Antibody Fv mutants against a bacterial phage tail collar domain-containing protein

The target was a bacterial phage tail collar domain-containing protein, with the sequence: MEAYIGTIQLFAGNYAPKDWAFCDGKLLNIRGNEAIFSIIGTQYGGDGHTTFALPNLPNVGDTRYIFCMVGIYPPRE

The starting Fv, numbered sequentially along each chain, was: VH: QVQLQQSGADLVRPGASVKLSCTASGFTIINYYMHWVKQRPEQGLEWIGRILAGTGETKYAPKFQDKATLTADTSSNTAYLQLSSLTSEDTAVYYCGRLEIQQSWGQGTTLTVSS VL: DIVMTQSQKLMSTSVGDRVSITCKASQIVRFDLAWYQQKPGQSPKPLIYLASFRNTGVPDRFTGSGSGTDFTLTINNVQSDDLADYFCLQTYGAPVTFGAGTKLELK

A model of the two together, with the target as the first chain:
Amino acid sequence: MEAYIGTIQLFAGNYAPKDWAFCDGKLLNIRGNEAIFSIIGTQYGGDGHTTFALPNLPNVGDTRYIFCMVGIYPPRE
Amino acid sequence: QVQLQQSGADLVRPGASVKLSCTASGFTIINYYMHWVKQRPEQGLEWIGRILAGTGETKYAPKFQDKATLTADTSSNTAYLQLSSLTSEDTAVYYCGRLEIQQSWGQGTTLTVSS
Amino acid sequence: DIVMTQSQKLMSTSVGDRVSITCKASQIVRFDLAWYQQKPGQSPKPLIYLASFRNTGVPDRFTGSGSGTDFTLTINNVQSDDLADYFCLQTYGAPVTFGAGTKLELK
């Protein structure tokens, strides 16, 4: 079963898995990332016109938080 | 790149049932809602319902709760709209679509219910 | 249900003009608002998604603005090909709901 877009979990590897990104506060263009933007908006940064940001979460020891970039579009309700 | 290909026009008798299809390319129906919409001549669009094959969720507008059944076949990336107990009020063009984010619409399927 | 209201049913304009079409939601829909164009006998043509982003192939004279409950589609330098019906829709809540439309015609 695929994860929901926007799922966050700790990961022990030193590279993000395919379709995941580290939660490092990176600015992303809204174009090309519209699904993520529709879910998290600008609550973690960005201008909401061209850019938005991923969460910026500190590492837990040598582990890092990863964010699901591609997956099930989460249902509302 | 997203494309939705709908089944061809259909002519059916009152009281029958029909099953319309919509095949997606450029995205998977496991991950995104497939919506179904009705349009009668010279009228706006009416939302019938949606299906998300990845979770099994379906939701229907109250008007269509007893008329429509939404199903999906993930292996063929195809969604289906079944309409039952057809009447002349069901004569319309039916569209499938991905409506969140960038809209993508199928070409429409014309259904004619004729006695 | 979230009611989408387009207060103008008919707008008369001239080629070259600037036209603004409004859509008001009965409750907050954030930016989950789209605009589409439809001509008689044709399928809906997407114009704007997420309130302000143009779909591929849509001329930049079409702009969308607003968030929350108040949304505007602006057509700059109206062309004769822009004469059509214009509808908003929201996908924030189920059921998905549509405005009743605004017809744009030449005077």

All structures and binding outcomes here were computed predictions, not measurements.

The first mutant combined VH T55I in CDR-H2 with VL D32H in CDR-L1. VH T55 had touched target I72, and VL D32 had formed a salt bridge with target R76. Against the starting Fv, predicted binding favored the mutant, which became the working design. VH I55 spread across target M1, Y4, I72 and P75, while VL H32 gave up the bridge and rested on target S38. Covering that nonpolar patch probably helped, although neither mutation was tried alone.

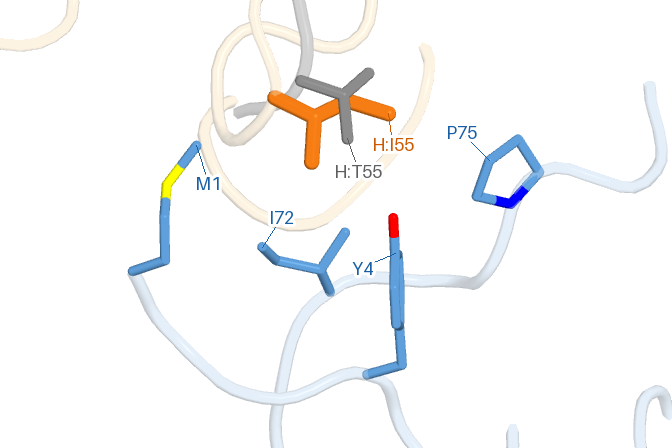
VH T55I with target M1, Y4, I72 and P75 (old side chain gray, new one orange, target residues blue). Here and below, any dashes link polar atoms that lie close in one sampled model; the text goes by what most predictions agree on, which may be fewer bonds.

Next came VH L52I in CDR-H2 and VL F53Y in CDR-L2. VH L52 had lain against target I72, and VL F53 against target I30, F37 and H49. Following these mutations, the complex showed severely impaired predicted binding. VH I52 added target P75, but VL Y53 kept only target I30, and VL F31 lost target F37 and G41. The added hydroxyl or the shifted branch may have unsettled the fit.

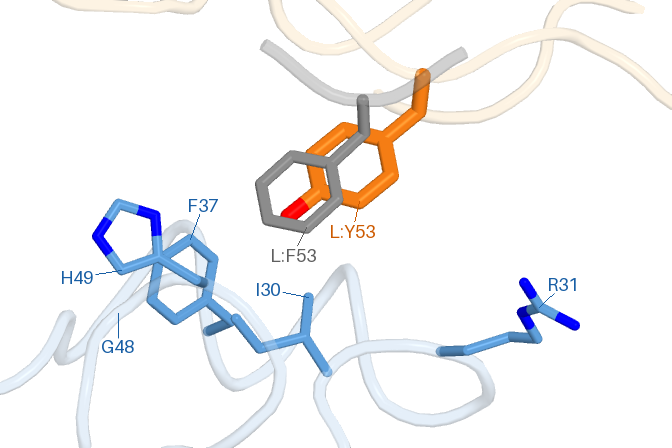
VL F53Y with target I30, R31, F37, G48 and H49.

VH I101G in CDR-H3 was paired with VL Y92D in CDR-L3. VH I101 had sat on helical target residues E34 and A35, and VL Y92 had packed against and hydrogen-bonded to target R76. It seemed that the pair left predicted affinity much lower. VH G101 only grazed target E34, and VL D92 formed a salt bridge with target R76, which apparently could not make up for two lost bulky side chains.

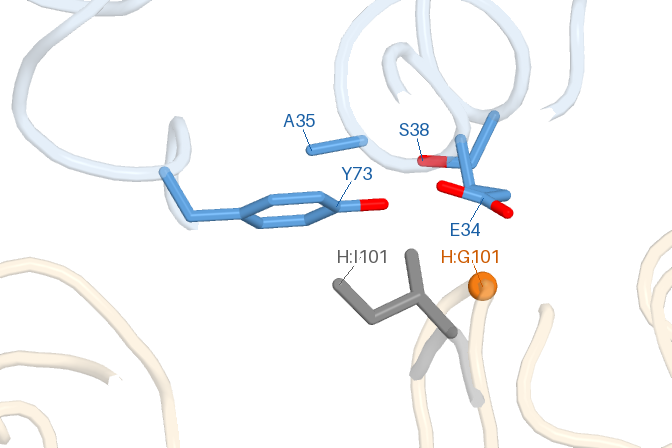
VH I101G with target E34, A35, S38 and Y73.

Another mutant carried VH N31Y in CDR-H1 and VL Y92F. VH N31 had touched target G71 and I72, with a backbone-to-backbone hydrogen bond to target Y73, and VL Y92 had engaged target R76. Against the working design, predicted binding was about even, and the mutant was not kept. VH Y31 added a hydrogen bond to target E2, while VL F92 still lay against target R76 and bonded to it through its backbone. The hydroxyl of VL Y92 looked dispensable, unless the two effects canceled.

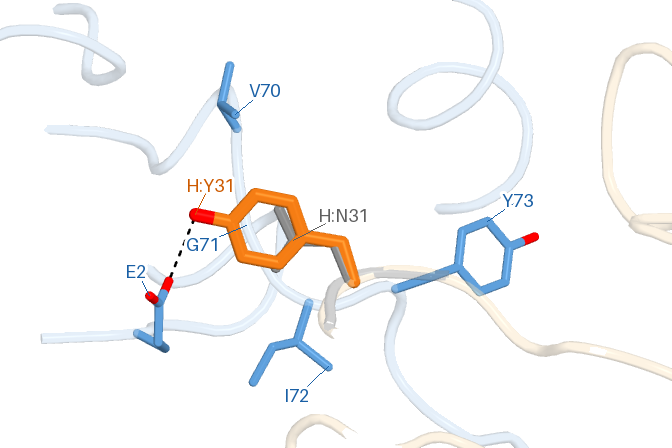
VH N31Y with target E2, V70, G71, I72 and Y73.

VH Y33W in CDR-H1 and VL Y92N replaced tyrosines that had rested on target P75 and R76, respectively. After this change, the complex showed impaired predicted binding. VH W33 still met target P75, while VL N92 hydrogen-bonded to target R76 without packing against it. Losing that surface, or accommodating the larger VH ring, may have been the cost.

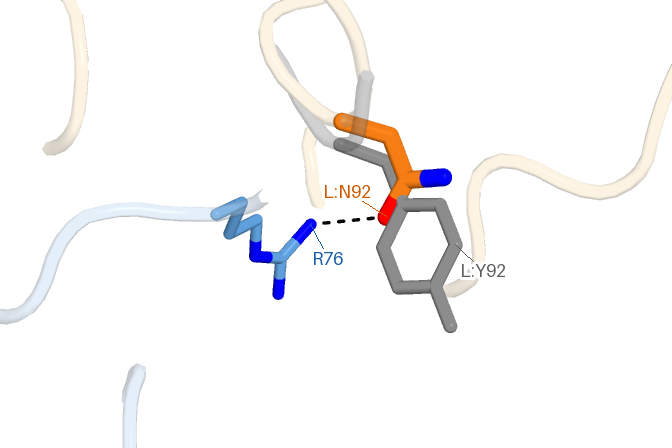
VL Y92N with target R76.

VH G54V in CDR-H2 went in with VL L50I in CDR-L2. VH G54 had skimmed target M1 and I72, and VL L50 had touched target S38. The pair appeared to leave predicted affinity far lower. VH V54 reached target I72 as VH L52 lost it, and VL I50 traded target S38 for E34 and F37. The beta-branched side chains may have disturbed existing packing more than they added to it.

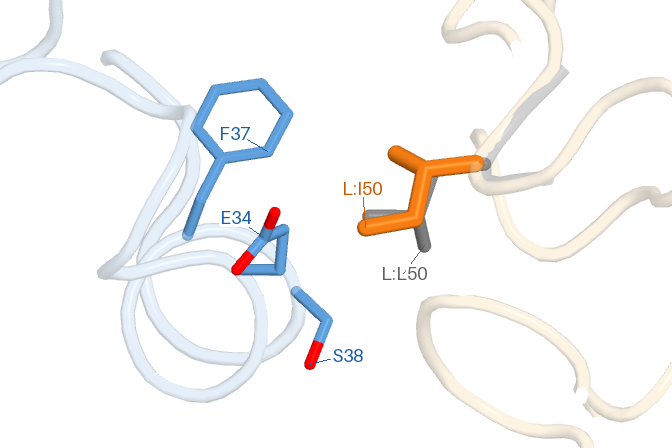
VL L50I with target E34, F37 and S38.

VH E100W in CDR-H3 and VL L50H altered residues that had lain against target Y73 and S38, respectively. In predicted binding, the working design held a large advantage. The mutant could not be placed reliably on the target, so there were no contacts to explain the result. Crowding by the new rings was one possibility.

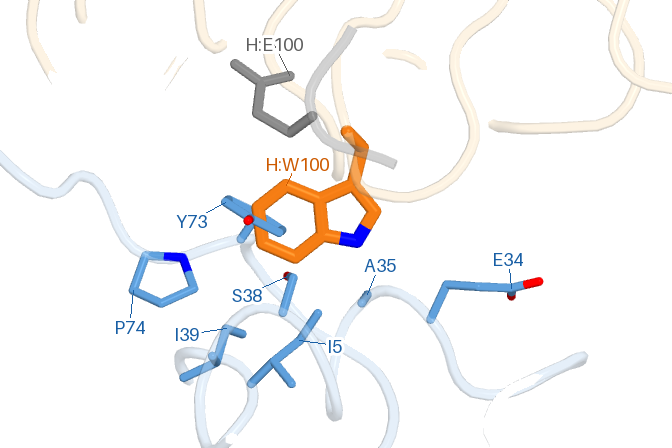
VH E100W laid onto the earlier design's pose, with target I5, E34, A35, S38, I39, Y73 and P74.

VH N31L was combined with VL F53N. VH N31 had contacted target G71, I72 and Y73, and VL F53 had covered target I30, F37 and H49. With both mutations, the complex showed weaker predicted binding. VH L31 kept the old contacts and added target E2, but VL N53 hardly reached its partners, and VL Y49 lost its hydrogen bonds to target R31 and E34. A small amide was probably a poor cover for this largely nonpolar patch.

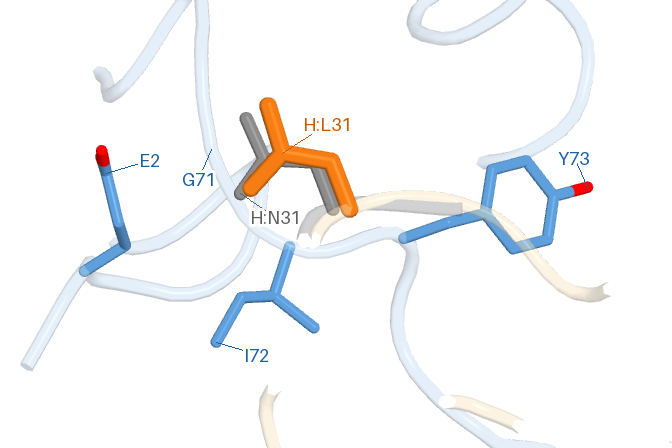
VH N31L with target E2, G71, I72 and Y73.

VH N31D came with VH R50Y in CDR-H2. VH N31 had sat along target G71 to Y73, and VH R50 had only brushed target E77. These mutations seemed to lower predicted affinity. VH D31 preserved the old contacts but put a negative charge near target E2, and VH Y50 found no lasting partner. Repulsion was a plausible cause, as was removing a positive charge near target E77.

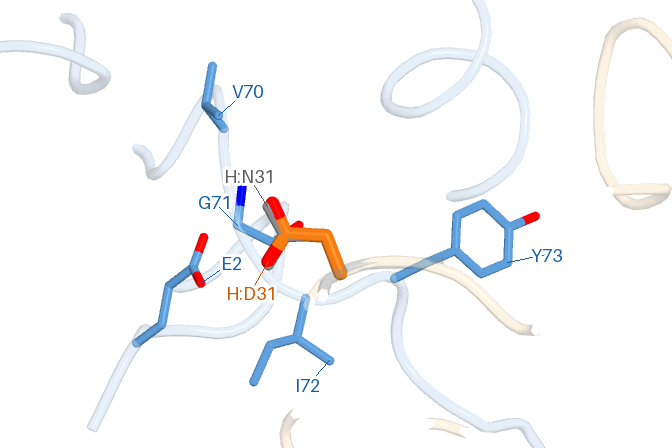
VH N31D with target E2, V70, G71, I72 and Y73.

The next mutant carried VH I55F and VH I101L. VH I55 had spanned target M1, Y4, I72 and P75, and VH I101 had touched target E34 and A35. The predicted comparison went heavily to the working design. VH F55 kept only target Y4 and I72. VH L101 added target Y73, but VH Y32 lost target A35 and VL L50 lost target S38. Shape seemed to matter beyond hydrophobicity alone.

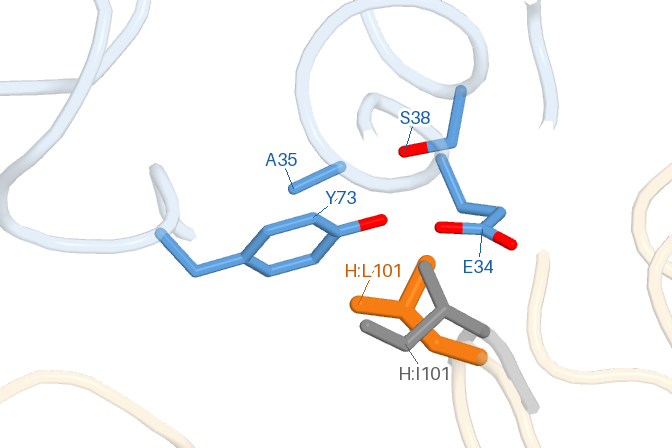
VH I101L with target E34, A35, S38 and Y73.

VH Y33T and VL L50Y changed residues that had met target P75 and S38, respectively. Following this pair, predicted binding fell sharply. No trustworthy pose emerged, leaving the cause open. Threonine may have been too short, or tyrosine too bulky beside the target helix.

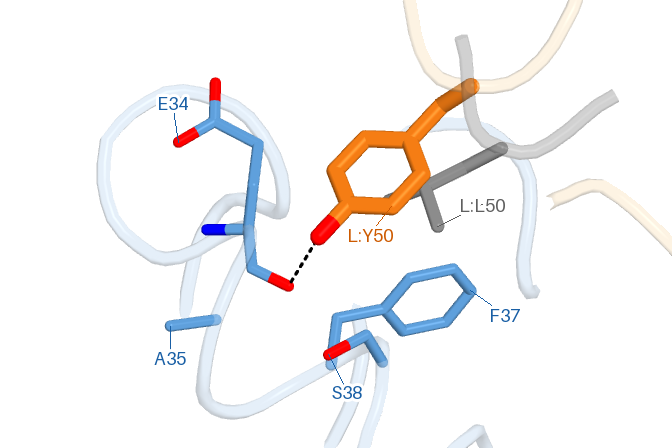
VL L50Y with target E34, A35, F37 and S38.

VH R50L was tried with VH I55S. VH R50 had been marginally in touch with target E77, while VH I55 had covered the patch around target I72. The two appeared to leave predicted affinity much lower. VH L50 made no consistent contact, and VH S55 scarcely reached target Y4, I72 and P75. This fit the idea that the patch needed a sizable aliphatic side chain.

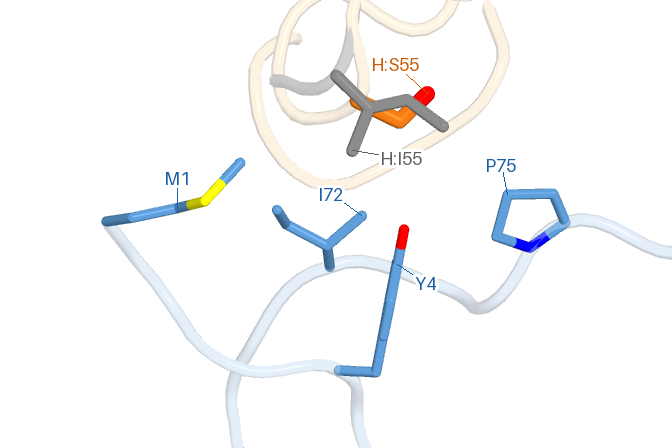
VH I55S with target M1, Y4, I72 and P75.

VH L52M was joined by the framework mutation VL Y49L. VH L52 had leaned on target I72, and VL Y49 had packed against target E34 and hydrogen-bonded to target R31 and E34. Predicted binding strongly favored the working design. The mutant's pose was too uncertain to read, although a leucine side chain could not have supplied the tyrosine's hydrogen bonds.

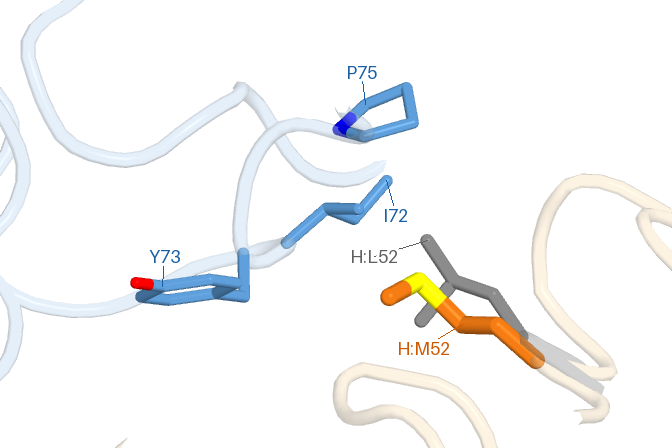
VH L52M with target I72, Y73 and P75.

VH N31R was paired with VL A94S in CDR-L3. VH N31 had contacted target G71 to Y73, and the backbone of VL A94 had hydrogen-bonded to target E77. Following these mutations, the complex showed improved predicted binding, and the mutant became the working design. VH R31 retained the old contacts and formed a salt bridge with target E2, while VL S94 only grazed target E77, and VL Y49 and R54 lost their bonds to target R31. The bridge was the likeliest benefit, consistent with the earlier aspartate result, though it was never isolated.

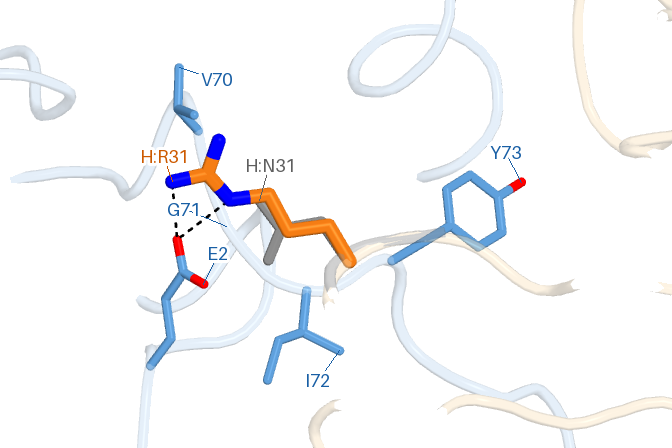
VH N31R with target E2, V70, G71, I72 and Y73.

On this background came VH L52S and VL Y92I. VH L52 had touched target I72, and VL Y92 had lain against target R76, bonding to it through its backbone. It seemed that predicted affinity ended up far lower. VH S52 had no stable contact, VL I92 only skimmed target R76 and E77, and VH Y33 lost target Y73. Packing had probably thinned too much along this target loop.

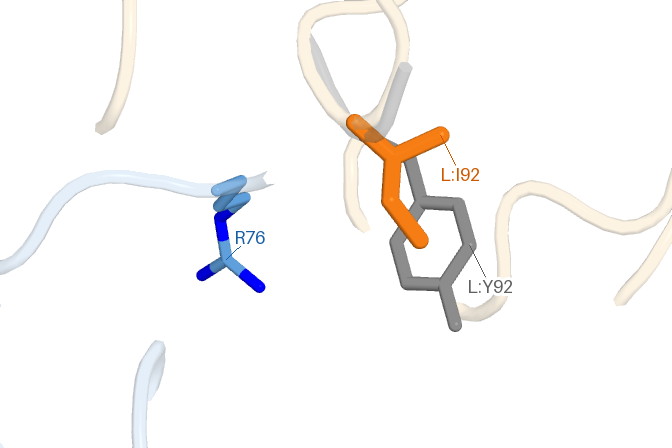
VL Y92I with target R76.

VL Y92V and VL G93L changed neighbors in CDR-L3, where the tyrosine had rested on target R76 and the glycine had barely reached it. Predicted binding was roughly tied, and the working design stayed. VL V92 kept only the backbone hydrogen bond to target R76, while VL L93 packed against target E77. The new contact may have offset the missing ring.

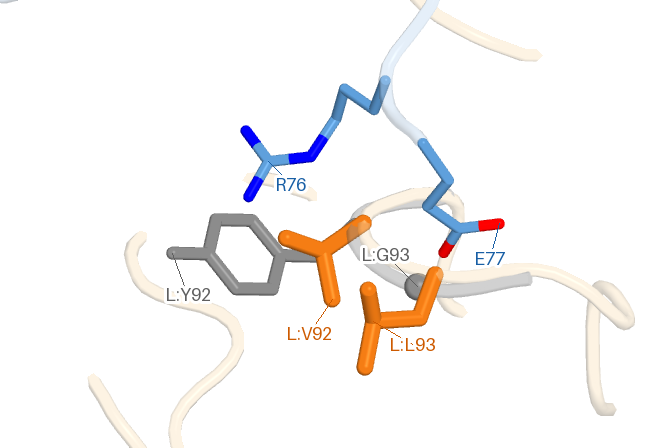
VL Y92V and VL G93L with target R76 and E77.

VH Y33M and VL Y92W replaced tyrosines that had touched target Y73 and P75, and target R76, respectively. With this pair, the complex showed stronger predicted binding, and both mutations were kept. The new residues retained the same partners, while VH L52 gained target P75 and VL F53 regained target F37. Flexible methionine may have let its neighbors settle, and tryptophan may have offered the arginine a broader face, but the contacts did not separate these explanations.

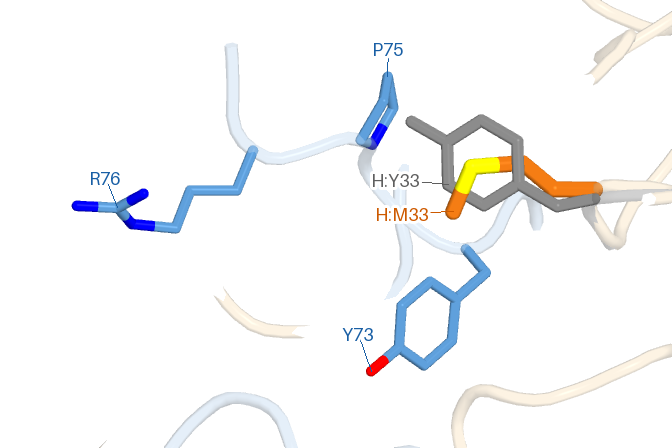
VH Y33M with target Y73, P75 and R76.

That mutant was the best overall, with a confidently modeled interface and far better predicted binding than the starting Fv. It carried VH N31R, Y33M and T55I, and VL D32H, Y92W and A94S: VH: QVQLQQSGADLVRPGASVKLSCTASGFTIIRYMMHWVKQRPEQGLEWIGRILAGIGETKYAPKFQDKATLTADTSSNTAYLQLSSLTSEDTAVYYCGRLEIQQSWGQGTTLTVSS VL: DIVMTQSQKLMSTSVGDRVSITCKASQIVRFHLAWYQQKPGQSPKPLIYLASFRNTGVPDRFTGSGSGTDFTLTINNVQSDDLADYFCLQTWGSPVTFGAGTKLELK

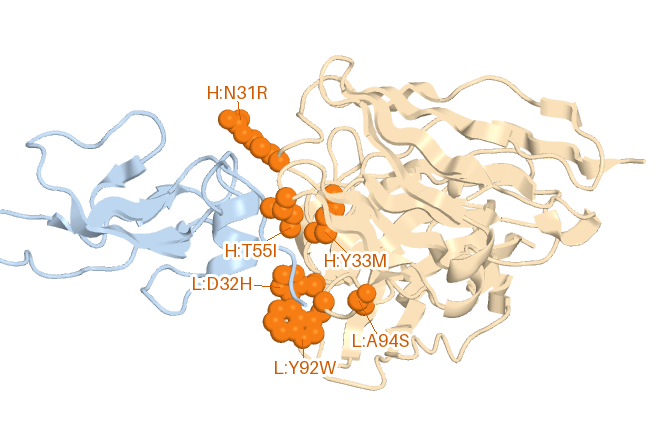
The whole final complex, with the target pale blue, the binder pale orange and side chains that differ from the start as orange spheres.

The predictions favored close nonpolar packing on the target's loops, with isoleucine at VH 55 over target M1, Y4, I72 and P75, leucine at VH 52 beside it, and methionine at VH 33 on target Y73 and P75. Positive charges suited the acidic residues, with VH R31 meeting target E2 and VH K59 meeting target E77. Target R76 was best served by a large aromatic at VL 92, though valine with leucine next door matched tyrosine. Around the target helix, the favored residues were VH I101 and a hydrogen-bonding VL Y49 on target E34, VL H32 and L50 on target S38, and phenylalanines at VL 31 and 53 on target F37.

With the caveat that mutations always came in pairs, the predictions argued against an acid near target E2, small or polar replacements at VH 52, 55 and 101 or VL 53, and new rings at VL 50 or VH 100. Even conservative hydrophobic swaps at VH 52, VH 101 and VL 50 appeared only in mutants predicted to bind far worse.